The target is the addiction module toxin RelE from the Microgenomates group, possibly just one domain of it. The site combines helical stretches near both ends of its chain with a largely hydrophobic patch of strands, and the binder is a nanobody.

Target sequence: MRLTILGSARKQLKGLPKFKQIIVSQKIRALTTGKQISNVETLSGYRSVYRVRVGDYRIVYKRTIDEVCVVVIGHRKEAYKLLERLLG

Starting nanobody: QGQLVESGGGLVQPGGSLRLSCADAGSTLRFYHVGWYRQAPGKERELVARIKIFGKINYADFVKGRFTISRDNAKSTLYLQMNSLKPEDTAMYYCAKEEVGGRPGDEIYWGQGTRVTVSA

Backbone model:
Amino acid sequence: MRLTILGSARKQLKGLPKFKQIIVSQKIRALTTGKQISNVETLSGYRSVYRVRVGDYRIVYKRTIDEVCVVVIGHRKEAYKLLERLLG
Amino acid sequence: QGQLVESGGGLVQPGGSLRLSCADAGSTLRFYHVGWYRQAPGKERELVARIKIFGKINYADFVKGRFTISRDNAKSTLYLQMNSLKPEDTAMYYCAKEEVGGRPGDEIYWGQGTRVTVSA
Repeated sequence: MRLTILGSARKQLKGLPKFKQIIVSQKIRALTTGKQISNVETLSGYRSVYRVRVGDYRIVYKRTIDEVCVVVIGHRKEAYKLLERLLG
Repeated sequence: QGQLVESGGGLVQPGGSLRLSCADAGSTLRFYHVGWYRQAPGKERELVARIKIFGKINYADFVKGRFTISRDNAKSTLYLQMNSLKPEDTAMYYCAKEEVGGRPGDEIYWGQGTRVTVSA
């Protein structure tokens, strides 16, 4: 399964403390394994778009049959604003 | 980023139709908000229509109902079907890929443009 992390999400990831980068990166890799992932929500009204929780952080991604695309990584305090900007 | 190339512009009479196409050689449209903008002589470039990365479509108030934006991700091509054209629609039309992040400094990648002229 292909994994793509968009430039803005890569920048957001690099901005985290190092141990949080490790934890978030591990969760991102787990998204491609086909295993059941805990703390995942679908976004209502959007097919194949998901949000997963990792500690205080949220990862918004799109999953198709052969690709996972990570779009945004953000702190839970900012999650509402991040979703509004993405969804519109 | 790849190069965006618009086509389908031309001269048309009022009430006519045109279909604009925008090909993305890099095959990356699915990773961006994508849209059409236009710029008439002496005016600022303005949004016509946008497809957000997760599929929501926004139209400028002046074009809603007359134009339809669509895309084909397999062909990495963006379209604008333009119906009921008016002289005020005369402009250079640009395809755009907009970085997803919602921050100041997000990049917009532009095509070269295709000219639409609506005149009797």

All structures and binding outcomes here are computed, not measured. Numbering runs sequentially along each chain rather than by an antibody scheme. Each round makes one substitution in the template, meaning the best nanobody so far.

Round 1 changes Phe54 to Trp in CDR2, which is predicted to reduce affinity sharply compared with the template. Phe54 nestles among the target's Tyr46, Val49, Val60, Val71, Leu86 and Leu87, whereas the Trp variant has no reliable docked position. The larger indole probably doesn't fit this hydrophobic pocket.

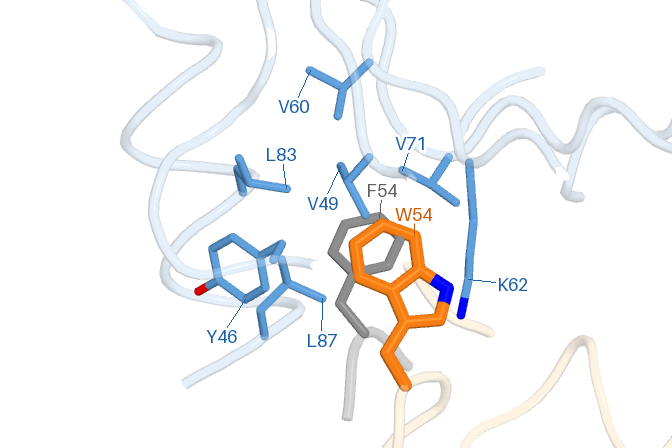
Phe54 to Trp, with the old side chain gray, the new one orange, and target residues including Tyr46, Val71 and Leu87 blue. Here and below, any dashes link polar atoms that lie close in one sampled model; the discussion ignores those that don't recur across predictions.

Round 2, His33 to Asp in CDR1, leaves the nanobody a roughly equal predicted binder. His33 only grazes the target's Arg85 and Leu86, and Asp makes no lasting contact, so there seems little to lose. The template keeps His.

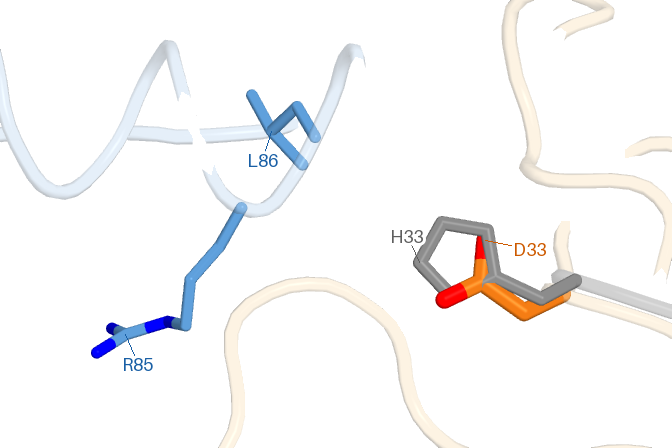
His33 to Asp, beside target Arg85 and Leu86.

If I had to sum up the prediction for round 3, Lys52 to Phe in CDR2, in a word, it'd be better. Lys hydrogen-bonds to the backbone of target Arg85, while Phe lies against Leu87 and Gly88 at the target's C-terminus, where a flat nonpolar ring plausibly suits the surface. The binder's His33 picks up a bond to the Arg85 backbone, and its Val100 loses a backbone bond to target Ser8. Phe52 joins the template.

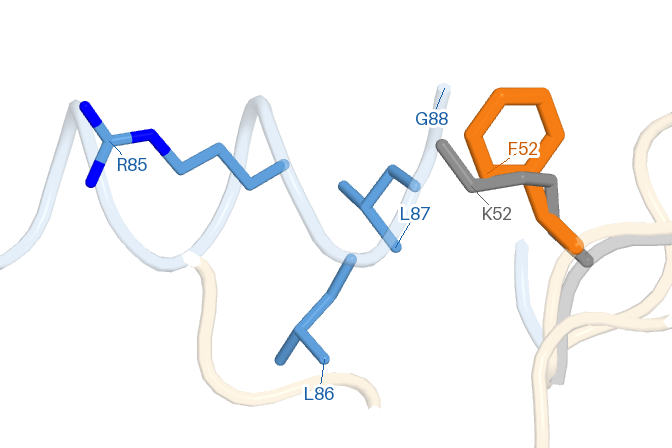
Lys52 to Phe, with target Arg85, Leu86, Leu87 and Gly88.

In round 4, under Phe54 to Met, modelled affinity goes down steeply. The ring's hydrophobic contacts give way to a complex that cannot be placed with confidence. Met is nonpolar too, so the pocket seems to need shape and rigidity as well.

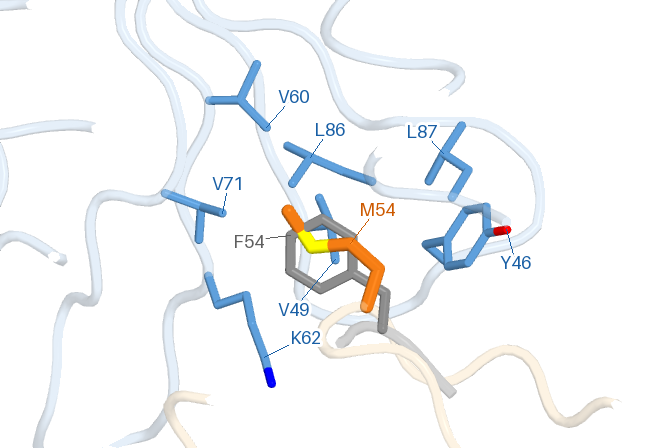
Phe54 to Met, among target residues including Tyr46, Val49 and Val71.

The binder bearing Val100 to Gly in CDR3, round 5, is predicted to underperform the template badly. Val rests against target Leu86, and with Gly no convincing binding mode emerges. Removing the side chain likely costs that packing and loosens the loop.

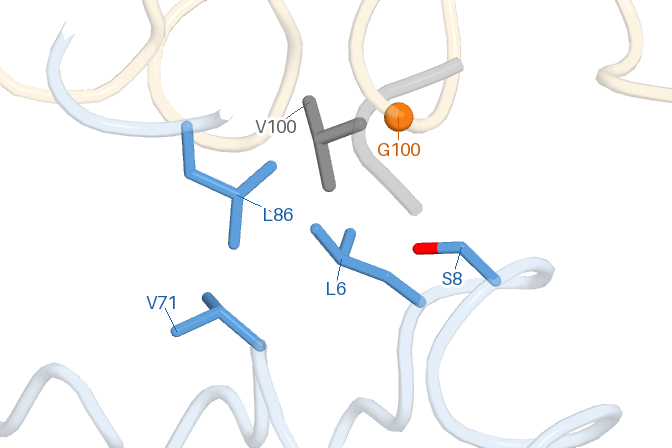
Val100 to Gly, near target Leu6, Ser8, Val71 and Leu86.

Predicted binding after round 6, Gly101 to Ala in CDR3: improved. Gly only skims the target's Ser8, Gln12, Val72 and Leu82, whereas Ala hydrogen-bonds to Ser8 through its backbone. The binder's Arg103 gains contact with target Gln12 and a bond to the Ile73 backbone, and binder Asp106 bonds to Ser8. In exchange, binder Phe54 loses target Val60, and binder Gly102 loses its backbone bond to Arg85. The methyl may steady the loop in a useful shape. Ala101 is carried forward.

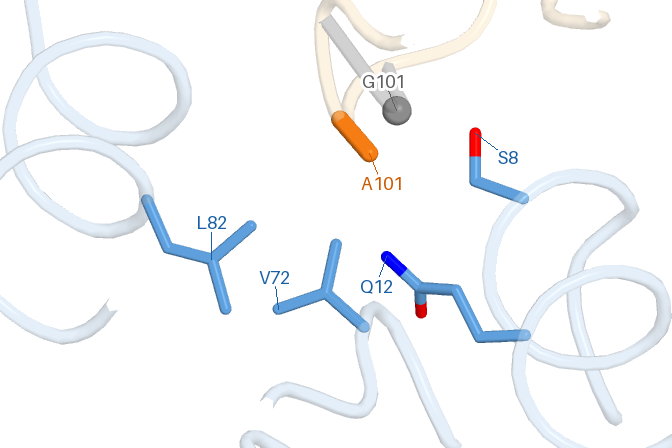
Gly101 to Ala, with target Ser8, Gln12, Val72 and Leu82.

Round 7 changes Gly102 to His in CDR3, which is predicted to enhance affinity over the template. Both residues merely brush target Arg85. Meanwhile the binder's Arg103 loses its bond to target Ile73 and ends up near the like-charged Arg85, so the contacts don't explain the gain. His102 enters the template.

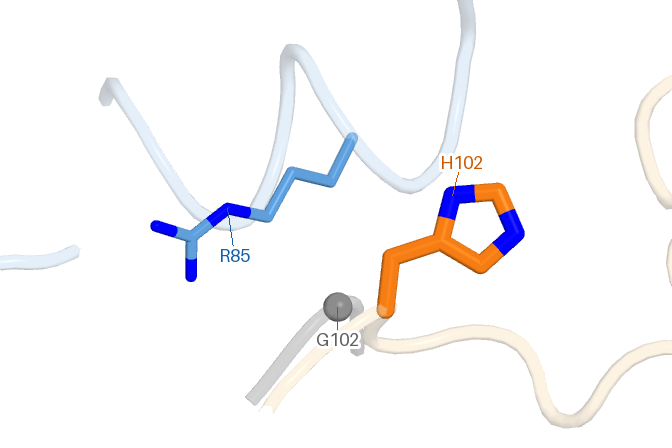
Gly102 to His, beside target Arg85.

Round 8, Val100 to Pro, leaves a far weaker binder in the prediction. In this template Val100 packs against target Val71 and Leu86 and again has its backbone bond to Ser8; Pro manages only glancing contacts. Binder Ala101 also loses Ser8, and binder Glu99 loses its contact with target Gly7 and its salt bridge to Lys11. Proline's constrained backbone, which lacks an amide hydrogen, probably disturbs the whole stretch.

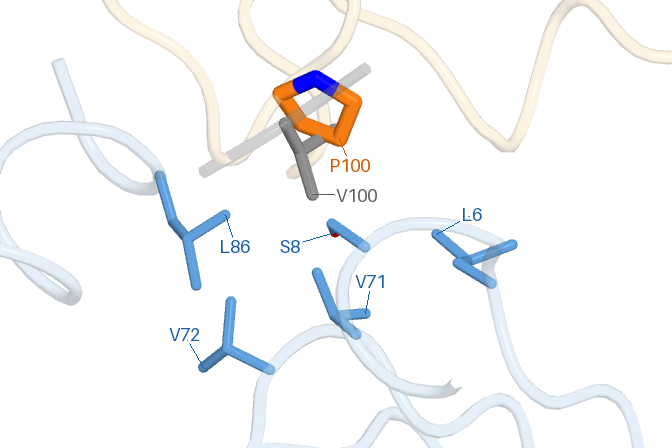
Val100 to Pro, near target residues including Ser8, Val71 and Leu86.

In short, the computed verdict on round 9, His102 to Trp, is much worse. Where His hardly meets the target, Trp presses on Gln12 and Leu82 and makes a backbone bond to Arg85. However, the binder's His33, Ile53 and Glu99 lose their respective contacts with target Arg85, Leu86 and Gly7. My reading is that seating the big ring displaces more valuable interactions.

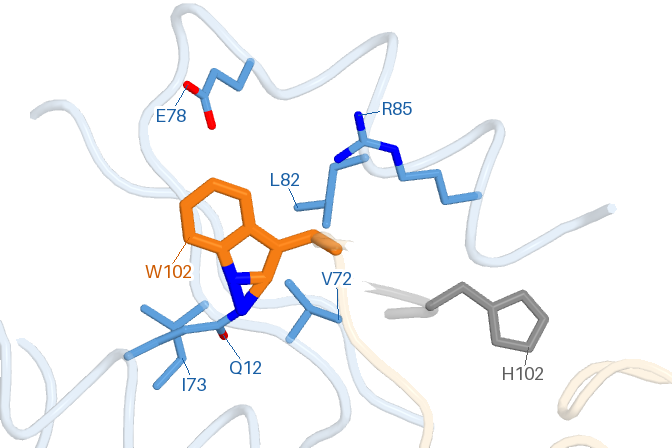
His102 to Trp, with the old binder overlaid on the new pose, near target Gln12, Leu82 and Arg85.

Under round 10's Phe54 to Tyr, expected affinity falls a long way. Phe contacts the target's Tyr46, Val49, Val71, Leu86 and Leu87, but Tyr yields no trustworthy complex. The only addition is a hydroxyl, which presumably lacks room or a hydrogen-bond partner.

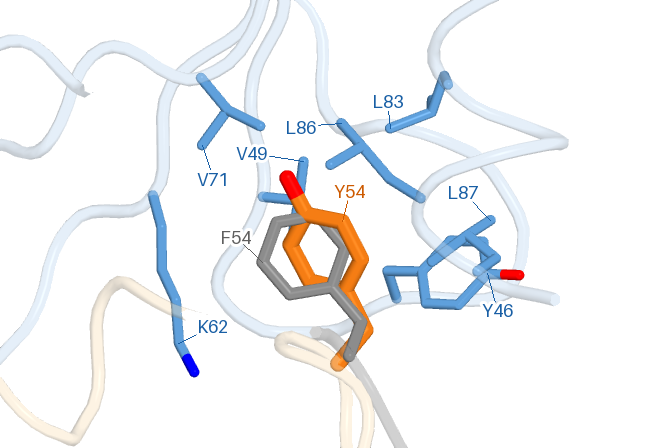
Phe54 to Tyr, among target residues including Tyr46, Val49 and Leu87.

The binder bearing Phe31 to Asn in CDR1, round 11, is modelled to perform about like the template. Phe covers target Thr4, Leu6 and Cys69, while Asn retains only Leu6, and the salt bridge from binder Arg30 to target Glu67 disappears. Those lost contacts apparently contribute little. The template keeps Phe31.

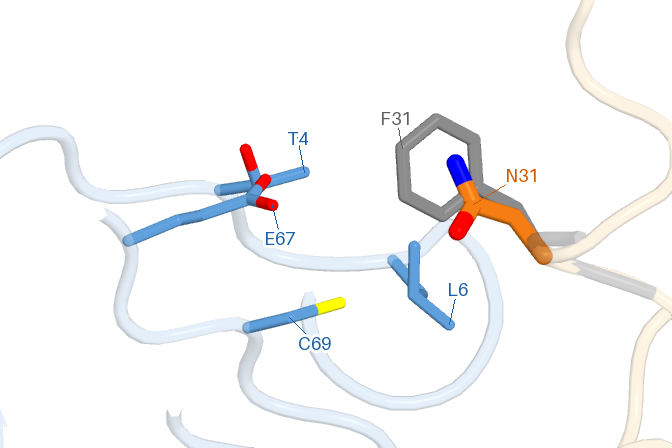
Phe31 to Asn, with target Thr4, Leu6, Glu67 and Cys69.

Predicted binding after round 12, Phe54 to Ser: greatly reduced. With the ring gone from the target's pocket, the nanobody finds no dependable placement. A small polar side chain would likely leave that hydrophobic space unfilled.

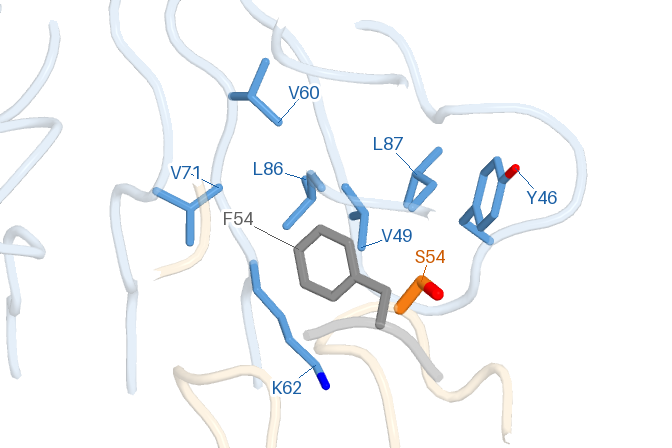
Phe54 to Ser, among target residues including Val49, Val71 and Leu86.

Round 13 changes Glu99 to Tyr in CDR3, which is predicted to cut affinity severely against the template. Glu lies against target Gly7 and pairs with Lys11, whereas the Tyr complex is too uncertain to read. Lost charge, added bulk or both could be responsible.

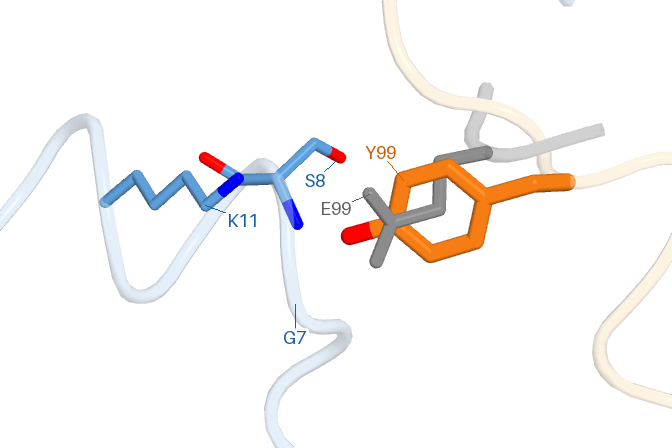
Glu99 to Tyr, beside target Gly7, Ser8 and Lys11.

Round 14, Ala101 to Ile, leaves the nanobody a much weaker predicted binder. Ile packs against target Ser8 and Val72, but the backbone bonds from binder positions 100 and 101 to Ser8 vanish, as does Glu99's hold on target Gly7 and Lys11. The branched side chain seems to push the loop out of register.

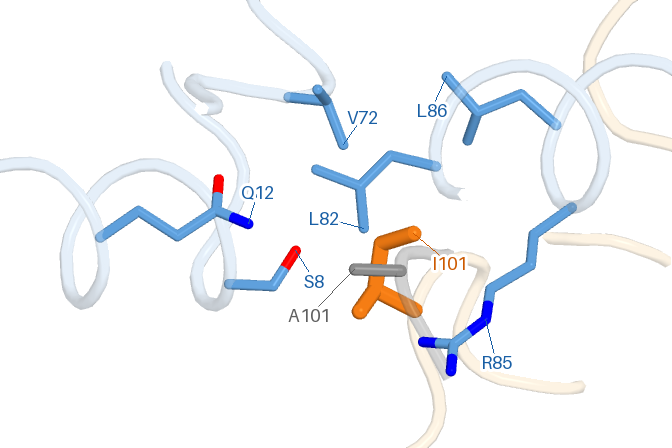
Ala101 to Ile, near target residues including Ser8, Gln12 and Val72.

Summed up briefly, the prediction for round 15, Phe52 to Asp, is far worse. Phe leans on target Leu87 and Gly88, and Asp gives no credible bound arrangement. A short carboxylate is probably a poor partner for that nonpolar surface.

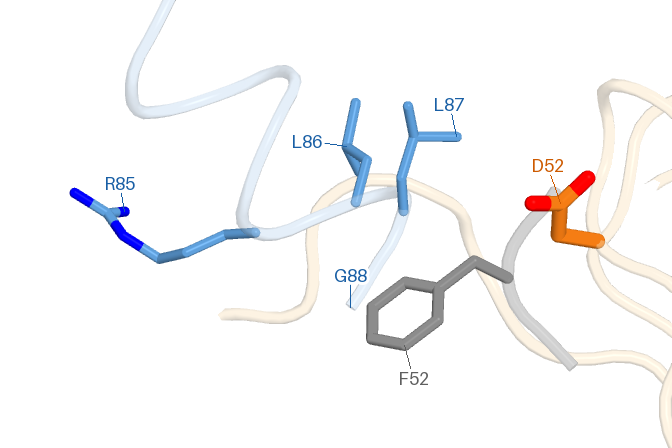
Phe52 to Asp, with target Arg85 through Gly88.

In round 16, under Arg103 to Lys in CDR3, computed affinity drops heavily. Arg sits near target Arg85, while Lys sits near target Lys11, another like charge. Binder Glu99 loses Gly7 and Lys11, and binder Val100 loses its bond to Ser8. The relocated charge may interfere with the salt bridge, conservative though the substitution looks.

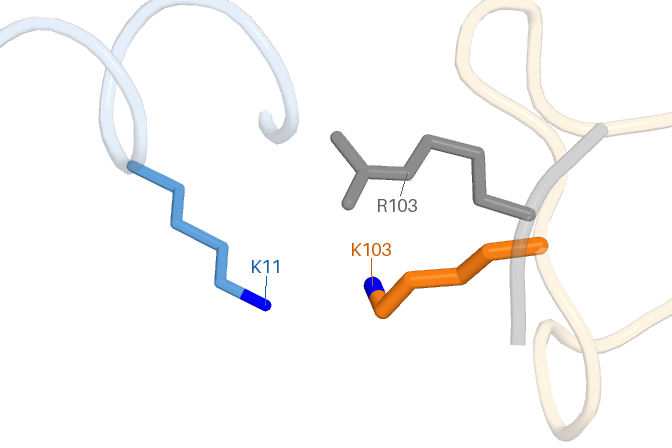
Arg103 to Lys, with the old binder overlaid on the new pose, beside target Lys11.

The top-ranked design carries Lys52 to Phe, Gly101 to Ala and Gly102 to His. It is predicted to bind far better than the start, with a confidently modelled interface.

Its sequence: QGQLVESGGGLVQPGGSLRLSCADAGSTLRFYHVGWYRQAPGKERELVARIFIFGKINYADFVKGRFTISRDNAKSTLYLQMNSLKPEDTAMYYCAKEEVAHRPGDEIYWGQGTRVTVSA

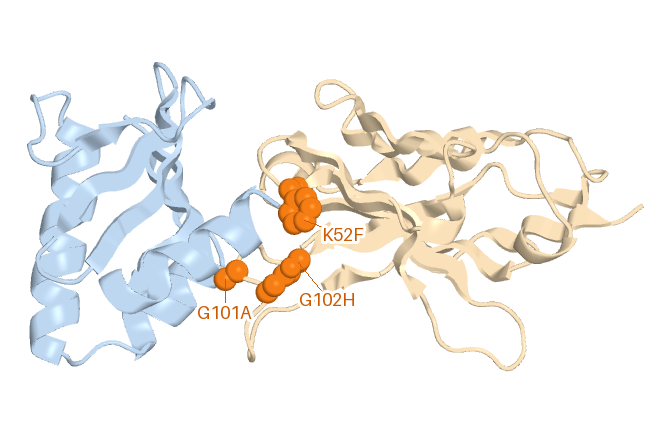
The whole final complex, with the target pale blue, the binder pale orange, and side chains that differ from the start as orange spheres.

For this target, the predictions favor a hydrophobic CDR2. Binder position 54 wants Phe in the pocket around target Tyr46, Val49 and Val71, with Trp, Met, Tyr and Ser all faring far worse. At binder position 52, Phe against the target's C-terminus beats Lys and, by a wide margin, Asp.

In CDR3, they favor Glu99 to pair with target Lys11, Val100 to pack against target Val71 and Leu86, and a small Ala101 whose backbone reaches target Ser8. His is preferred at 102 and Arg at 103, for less obvious reasons. CDR1 looks more forgiving, at least for the substitutions tried at 31 and 33. The predictions argue against Gly or Pro at 100, Ile at 101, Trp at 102, and generally any new packing bought by loosening CDR3's grip on the target's Gly7, Ser8 and Lys11.